A binder for this site on NMA1593, a putative HTH-type transcriptional regulator from Neisseria meningitidis, faced a surface of mixed chemistry. Hydroxyl groups, amides and positive charges lay among aromatic and aliphatic side chains, and covering such a surface means displacing water from polar and nonpolar groups alike.

The target sequence was: MRLTTKGRFAVTAMLDLAMNAQTGAVKLSAISERQNISLSYLEQLFGKLRRAGLVESLRGPGGGYILAAPAARINIAQIIAAAEDRLDATQCGSKANCHHGAPCLTHDLWENLNKTINDYLGSVTLQSIIEQKNNGDGSRVVQFTHIH

The starting design was an 81-residue helical minibinder: SREQIRQIKEIIAEKQREYAYHKRKLERYKRYIRAYAKYYSKEERNNLEIRRMEYQDDVNWAAMRIAVLRLVLREHERKLQ

Co-folded model of the target and the binder:
């Protein structure tokens, strides 16, 4: 799993949704303004998130998006997986990766890194991030910016 | 072993070609933005910038993989000394 712009924006948008859905569904235009992410880009991301079962859309006046499960049950690995194409071993697994030794070592290195990242991100929920922010400053609008 | 070193070097060369491909894509796209962004709305310019970031992600990923492989190569070469 690689951390990309798409994954960062998906996590940022899901955090914003989780923090602002207390009074009803959240419009993507509101997330767009708060997080400075284009509305059309958010529409594409939320299509993927909805198909993955992480959000639900509500139609009509007062419509928008809500989480499909409690924030404590949605982890960061799920969000990134829904937002990203999985271009895994094929990028590492070129034609020479089957040789015993160096190609096997390189393959194992990438797989171990991927597993470590997945395990960590799978242990972090939306709720846990919100709780950490609230402990620091519970009155501020949260922006998740400056991701490399 | 010397065979492992040769194999690591071949993998690095392949990843350098992937890096060069992604870098050319990014630089071509940056030239497009520089030439044409003024003809786009604010929201469209935001989308152009997000896409540039996505091309940059590909370059950064390729570069990181090469850096890691060079560390592995250096360790194997050290063991032969």
């Amino acid at each position: 799993m690689r951390l990309t712009t798409k994954g960062r924006f998906a996590v940022t948008a899901m955090l914003d949704l989780a923090m602002n859905a207390q009074t009803g569904a959240v419009k993507l235009s509101a997330i767009s303004e708060r997080q400075n992410i284009s509305l059309s880009y958010l529409e594409q991301l939320f299509g993927k998130l909805r198909r993955a079962g992480l959000v639900e859309s509500l139609r009509g006046p007062g419509g928008g998006y809500i989480l499909a499960a409690p924030a404590a049950r949605i982890n960061i690995a799920q969000i990134i997986a829904a937002a990203e194409d999985r271009l895994d071993a094929t990028q590492c697994g070129s034609k020479a990766n089957c040789h015993h030794g160096a190609p096997c070592l390189t393959h194992d290195l990438w797989e171990n890194l991927n597993k470590t990242i997945n395990d960590y991100l799978g242990s972090v929920t939306l709720q846990s991030i919100i709780e950490q922010k609230n402990n620091g400053d519970g009155s501020r609008v949260v922006q998740f910016t400056h991701i490399h | 072993s010397r065979e492992q070193i040769r194999q690591i070097k071949e993998i690095i060369a392949e990843k350098q070609r992937e890096y060069a491909y992604h870098k050319r894509k990014l630089e071509r796209y940056k030239r497009y933005i520089r030439a044409y962004a003024k003809y786009y709305s604010k929201e469209e310019r935001n989308n152009l910038e997000i896409r540039r970031m996505e091309y940059q992600d590909d370059v950064n990923w390729a570069a990181m993989r090469i850096a890691v492989l060079r560390l592995v190569l250096r360790e194997h070469e050290r063991k032969l000394q």

All the structures and binding outcomes described here were predicted by computation, and none was measured.

The first mutant changed binder Gln4 to Ile, Glu43 to Ser, Glu54 to Gln and Asp57 to Val. Gln4 had no regular partner, whereas Glu43 hydrogen-bonded to the backbone of target Ser40, Glu54 to target Tyr41, and Asp57 to both the backbone and side chain of target Thr5. The combination was predicted to be severely damaging. No reliable binding arrangement emerged. Removing these carboxylates probably cost important hydrogen bonds, although no single edit could be blamed.

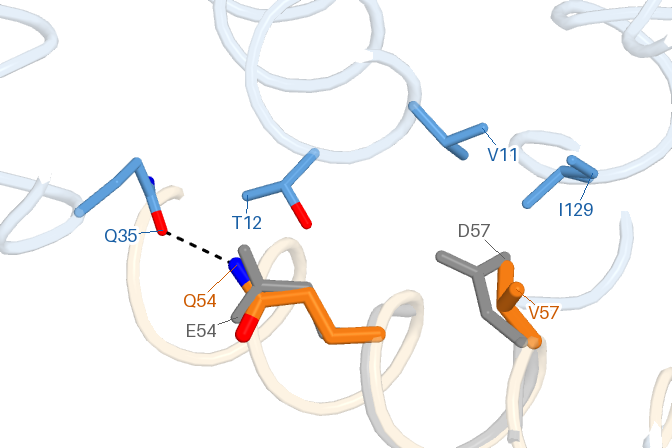
Asp57 to Val and Glu54 to Gln, with the earlier binder superimposed on the new pose, showing old side chains in gray, new ones in orange, and target Val11, Thr12, Gln35 and Ile129 in blue. Dashes in these pictures mark polar contacts in a single prediction; the text counts only contacts that most of the models share.

The second mutant, also built from the start, changed Gln7 to Tyr, Ile50 to Met, Glu54 to Leu and Val72 to Phe. Gln7 and Val72 only grazed the target, Ile50 rested against target Phe9 and Tyr41, and Glu54 bonded to that same tyrosine. These edits were predicted to weaken binding, and the binder could not be placed with confidence. A leucine side chain cannot accept a hydrogen bond from tyrosine, which may have contributed, as may altered packing at position 50.

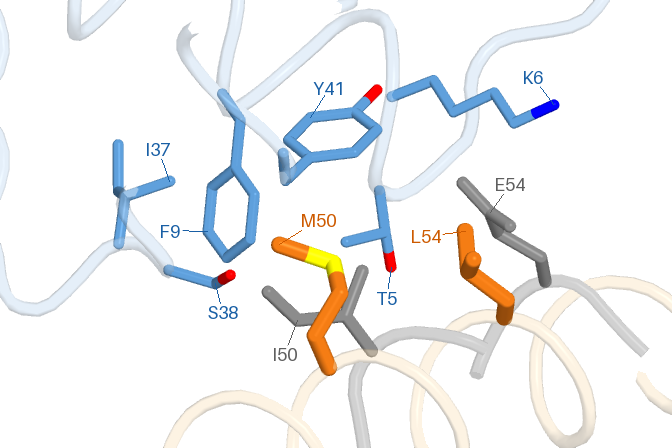
Ile50 to Met and Glu54 to Leu, with target Thr5, Phe9 and Tyr41 among the residues drawn.

Next, Ile11 was changed to Glu and Val68 to Ile. Ile11 had only brushed target Pro103, while Val68 lay against target Trp110. The pair was predicted to be advantageous, and this mutant became the running best. Glu11 hydrogen-bonded to target Thr106 and Trp110, and Ile68 stayed on the tryptophan, where binder Leu69 gained a contact and Met64 lost one. A polar anchor for the first helix was a plausible explanation, though the extra carbon at position 68 may also have helped.

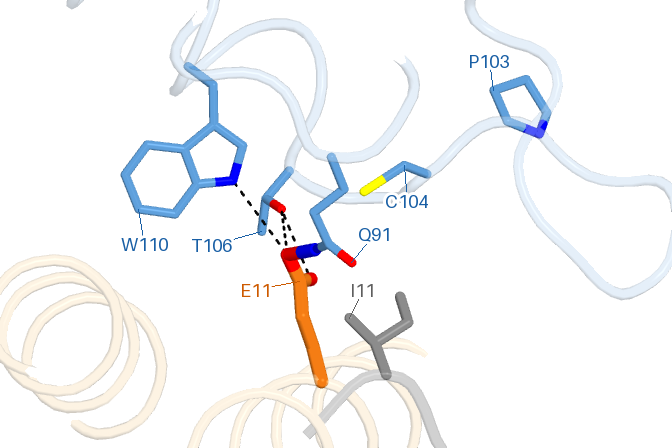
Ile11 to Glu, with target Gln91, Pro103, Cys104, Thr106 and Trp110.

On this background, the fourth mutant changed Ile8 to Tyr, Glu11 to Tyr, Glu43 to Trp and Met53 to Thr. Ile8 had no persistent contact, Glu11 held its new hydrogen bonds, Glu43 engaged target Ser38 and Ser40, and Met53 touched target Thr5. The set was predicted to destabilize the complex greatly. It gave no dependable structure, but crowding by aromatic rings and the loss of polar anchors were both possible causes.

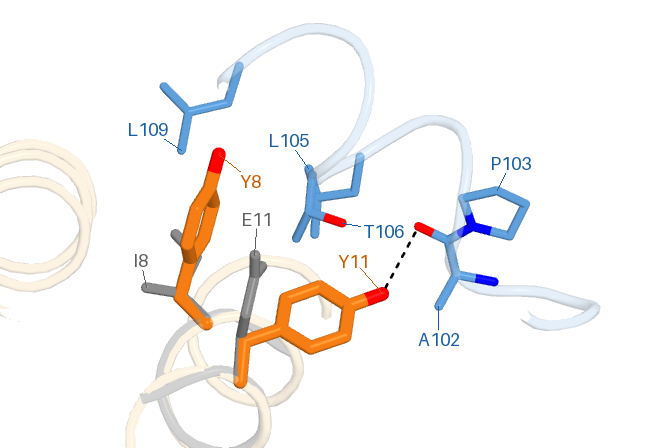
Glu11 to Tyr and Ile8 to Tyr, with the earlier binder superimposed on the new pose and target Pro103, Leu105, Thr106 and Leu109 drawn.

The fifth combined Gln7 to Glu, Asn46 to Thr, Trp61 to Tyr and Leu69 to Phe. Gln7 had no steady partner, Asn46 hydrogen-bonded to target Asn36, Trp61 lay on target Arg2, and Leu69 met target Trp110. This mutant was predicted to weaken binding. Thr46 touched target Ser38 but lost Asn36, and Phe69 contacted target Thr106 instead of the tryptophan. Those losses may have outweighed gains such as a hydrogen bond from Tyr61 to the backbone of target Ala89.

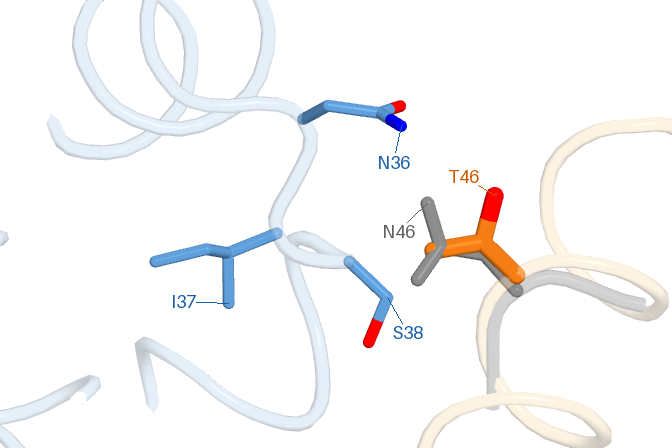
Asn46 to Thr, with target Asn36, Ile37 and Ser38.

The sixth changed Asn46 to Met, Trp61 to Glu and Arg65 to Phe, replacing side chains that contacted target Asn36, Arg2 and Trp110, respectively. It was predicted to strengthen binding slightly and became the running best. Met46 stretched across target Asn36, Ile37 and Ser38, Glu61 formed a salt bridge with target Arg2, and Phe65 remained on the tryptophan. Broader packing or the new charge pair may have repaid the lost asparagine hydrogen bonds.

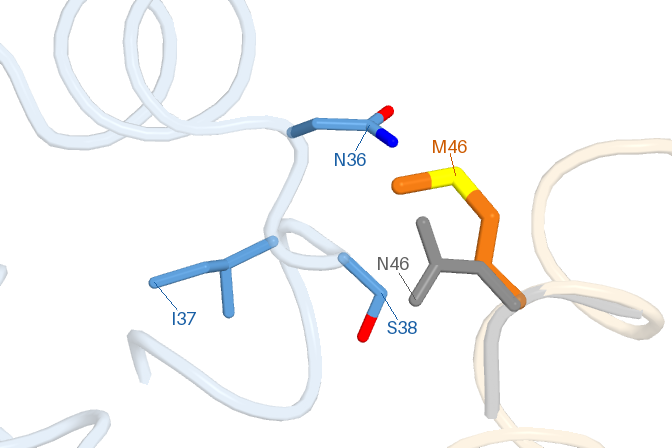
Asn46 to Met, with target Asn36, Ile37 and Ser38.

The seventh carried Gln4 to Ala, Glu61 to Trp and Phe65 to Lys. Gln4 now rested on target Leu105, Glu61 paired with target Arg2, and Phe65 touched target Trp110. The edits were predicted to be tolerated, without displacing the running best. Ala4 scarcely reached the leucine, but Trp61 and Lys65 kept their predecessors' partners, suggesting that packing could stand in for the salt bridge and that position 65 needed no ring.

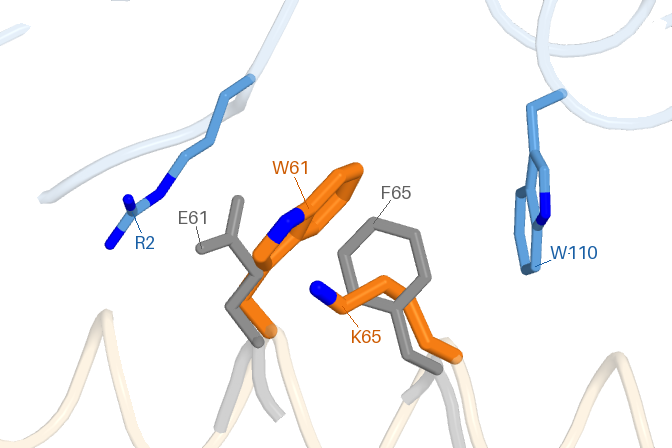
Glu61 to Trp and Phe65 to Lys, with target Arg2 and Trp110.

The eighth changed Gln4 to Met, Gln7 to Val and Met53 to Gln. Both glutamines lay by target Leu105, Gln7 only marginally, and Met53 spanned target Thr5 and Phe9. The result was predicted to be damaging. Met4 and Val7 both contacted the leucine, while Gln53 hydrogen-bonded to target Arg8 but left Phe9. Binder Asp58 also lost its salt bridge with target Arg2. The new hydrogen bond may have been a poor exchange for nonpolar cover of the phenyl ring.

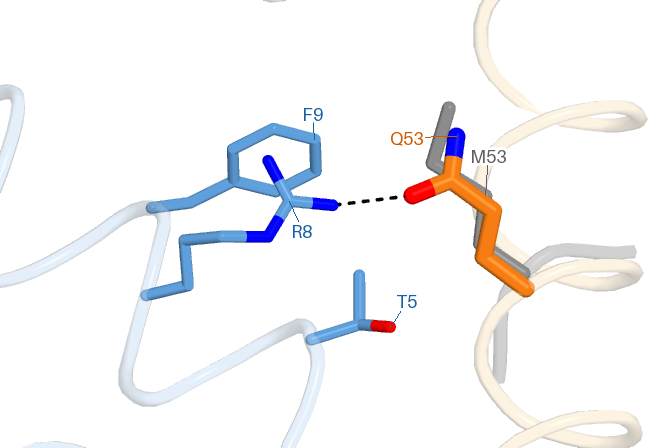
Met53 to Gln, with target Thr5, Arg8 and Phe9.

The ninth mutant changed Lys15 to Asn, Met46 to Gln and Asp57 to Arg. Lys15 had touched target Gln91, Met46 had covered target Asn36 through Ser38, and Asp57 had bonded to target Thr5. These edits were predicted to weaken binding sharply, leaving no trustworthy pose. Arg57 was a reasonable suspect, since a long cation cannot replace a short hydrogen-bond acceptor, but its effect was not isolated.

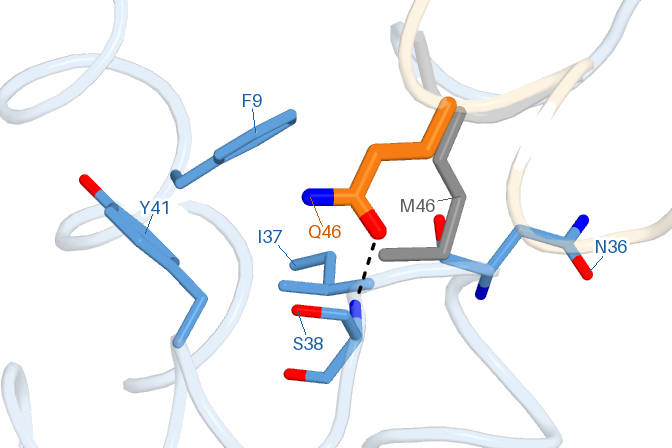
Met46 to Gln, with the earlier binder superimposed on the new pose and target Phe9, Asn36, Ile37, Ser38 and Tyr41 drawn.

The tenth combined Met46 to Ser, Met53 to His and Leu69 to Phe. The old side chains had packed against target Asn36 through Ser38, Thr5 and Phe9, and Trp110, respectively. The mutant was predicted to destabilize the complex severely, and its placement was uncertain. Losing both flexible nonpolar methionines probably reduced packing, although Phe69 had also appeared in an earlier unfavorable mutant.

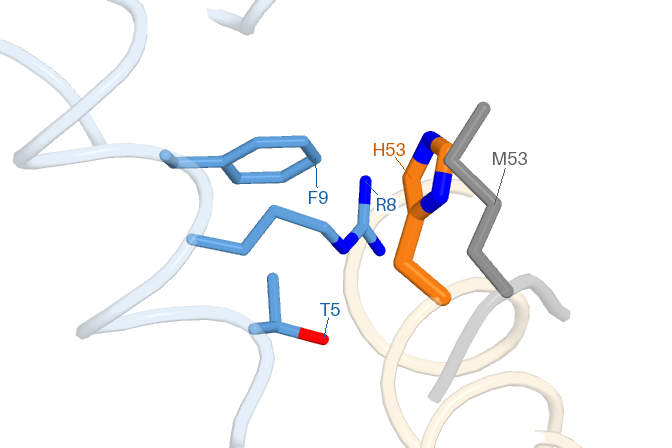
Met53 to His, with target Thr5, Arg8 and Phe9.

The eleventh changed Phe65 to Arg, Ile68 to Val and His76 to Glu. Phe65 and Ile68 both lay on target Trp110, while His76 had no lasting contact. The set was predicted to be neutral and was not carried forward. Arg65 and Val68 still reached the tryptophan, and Arg65 hydrogen-bonded to target Gln91, but binder Glu61 disengaged from target Arg2. Gains and losses may have cancelled.

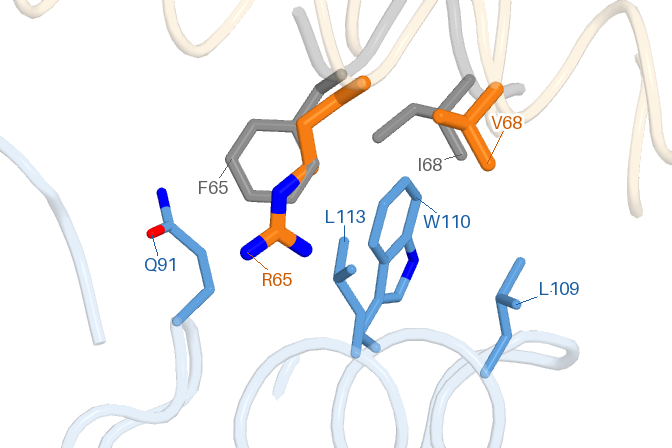
Phe65 to Arg and Ile68 to Val, with target Gln91, Leu109, Trp110 and Leu113.

The twelfth changed Gln4 to Ile, Lys15 to Leu, Glu43 to His and Phe65 to Met. Glu43 had bonded to the backbone of target Leu39 and Ser40, and the others had touched target Leu105, Gln91 and Trp110, in that order. The edits were predicted to be tolerated, and the running best stood. Ile4 and Leu15 made little or no contact, Met65 kept the tryptophan, and His43 packed against target Ser38 and Leu39. The Glu43 hydrogen bonds thus seemed dispensable here, perhaps because binder Glu11 gained bonds to the target backbone.

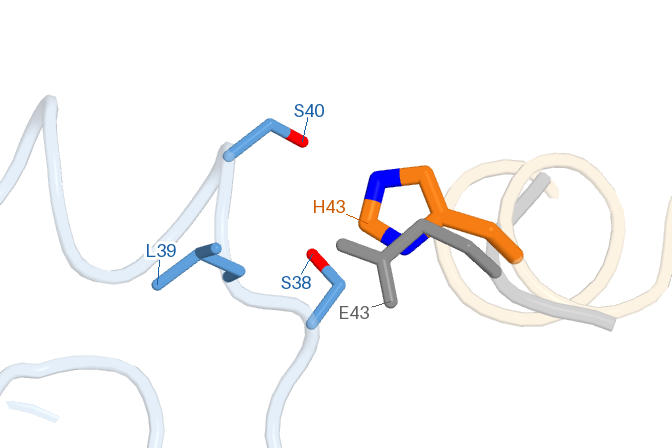
Glu43 to His, with target Ser38, Leu39 and Ser40.

The thirteenth combined Gln4 to Ala, Lys15 to Leu and Glu61 to Trp, at positions that had contacted target Leu105, Gln91 and Arg2. It was predicted to leave binding essentially unchanged and was set aside. Ala4 and Leu15 again contributed little contact, while Trp61 covered target Arg2 and Leu3 and bonded to the latter's backbone. This may have compensated for the loss of the salt bridges from binder positions 58 and 61.

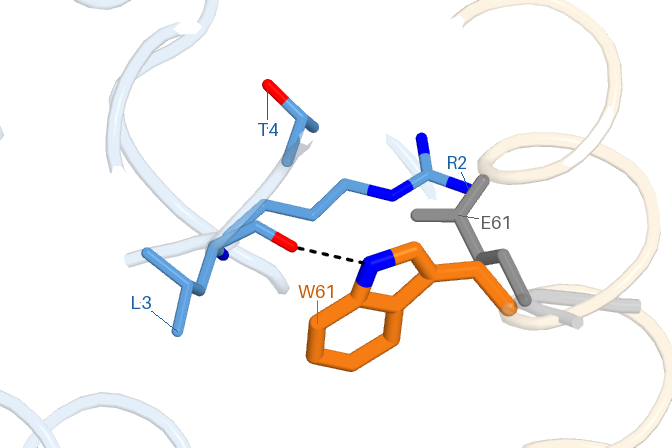
Glu61 to Trp, with target Arg2, Leu3 and Thr4.

The fourteenth changed Lys15 to His, Asn60 to Asp, Glu61 to Trp and Phe65 to Arg. Asn60 had no regular partner, and the others had met target Gln91, Arg2 and Trp110, respectively. The mutant was predicted to stabilize the complex slightly and became the running best. Trp61 lay against target Arg2 and Ala89, and Arg65 bonded to that alanine's backbone while touching target Trp110. His15 only grazed target Gln91, and Asp60 remained unpartnered. The alanine contacts may have helped, but Trp61 and Arg65 had each appeared in neutral mutants, so the source of the gain was unclear.

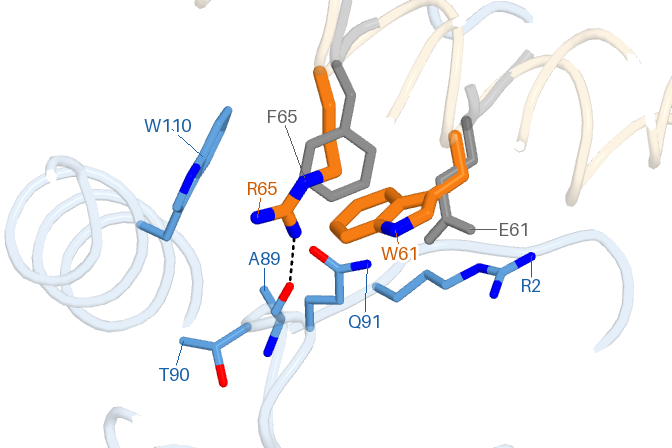
Phe65 to Arg and Glu61 to Trp, with target Arg2, Ala89, Thr90, Gln91 and Trp110.

This mutant was the best design overall: SREQIRQIKEEIAEHQREYAYHKRKLERYKRYIRAYAKYYSKEERMNLEIRRMEYQDDVDWAAMRIAILRLVLREHERKLQ

It differed from the start by Ile11 to Glu, Lys15 to His, Asn46 to Met, Asn60 to Asp and Val68 to Ile. Together these edits were predicted to strengthen binding greatly, although the interface was modelled with only moderate confidence.

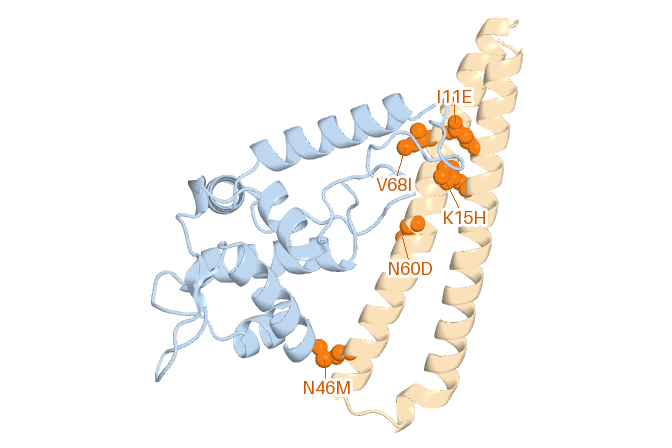
The whole final complex, with the target in pale blue, the binder in pale orange, and side chains that differ from the start as orange spheres.

Because edits always came in groups, preferences at single positions remained inferences. The predictions favored carboxylates facing hydrogen-bond donors: binder Asp57 at target Thr5, Glu54 at target Tyr41, and Glu11 at target Thr106. They also favored nonpolar packing, with binder Met46 along target Asn36 through Ser38, Ile50 and Met53 on target Phe9, and aliphatic residues at 68 and 69 on target Trp110. Binder Asn47 and Asp58 supplied further polar contacts but were never varied.

There was more latitude at binder position 61 (Trp or Glu), position 65 (Arg, Lys, Met or Phe) and position 43 (Glu or His). The predictions disfavored every combination that replaced Glu11, Glu54 or Asp57, exchanged Met46 or Met53 for a polar residue, or put Phe in place of Leu69.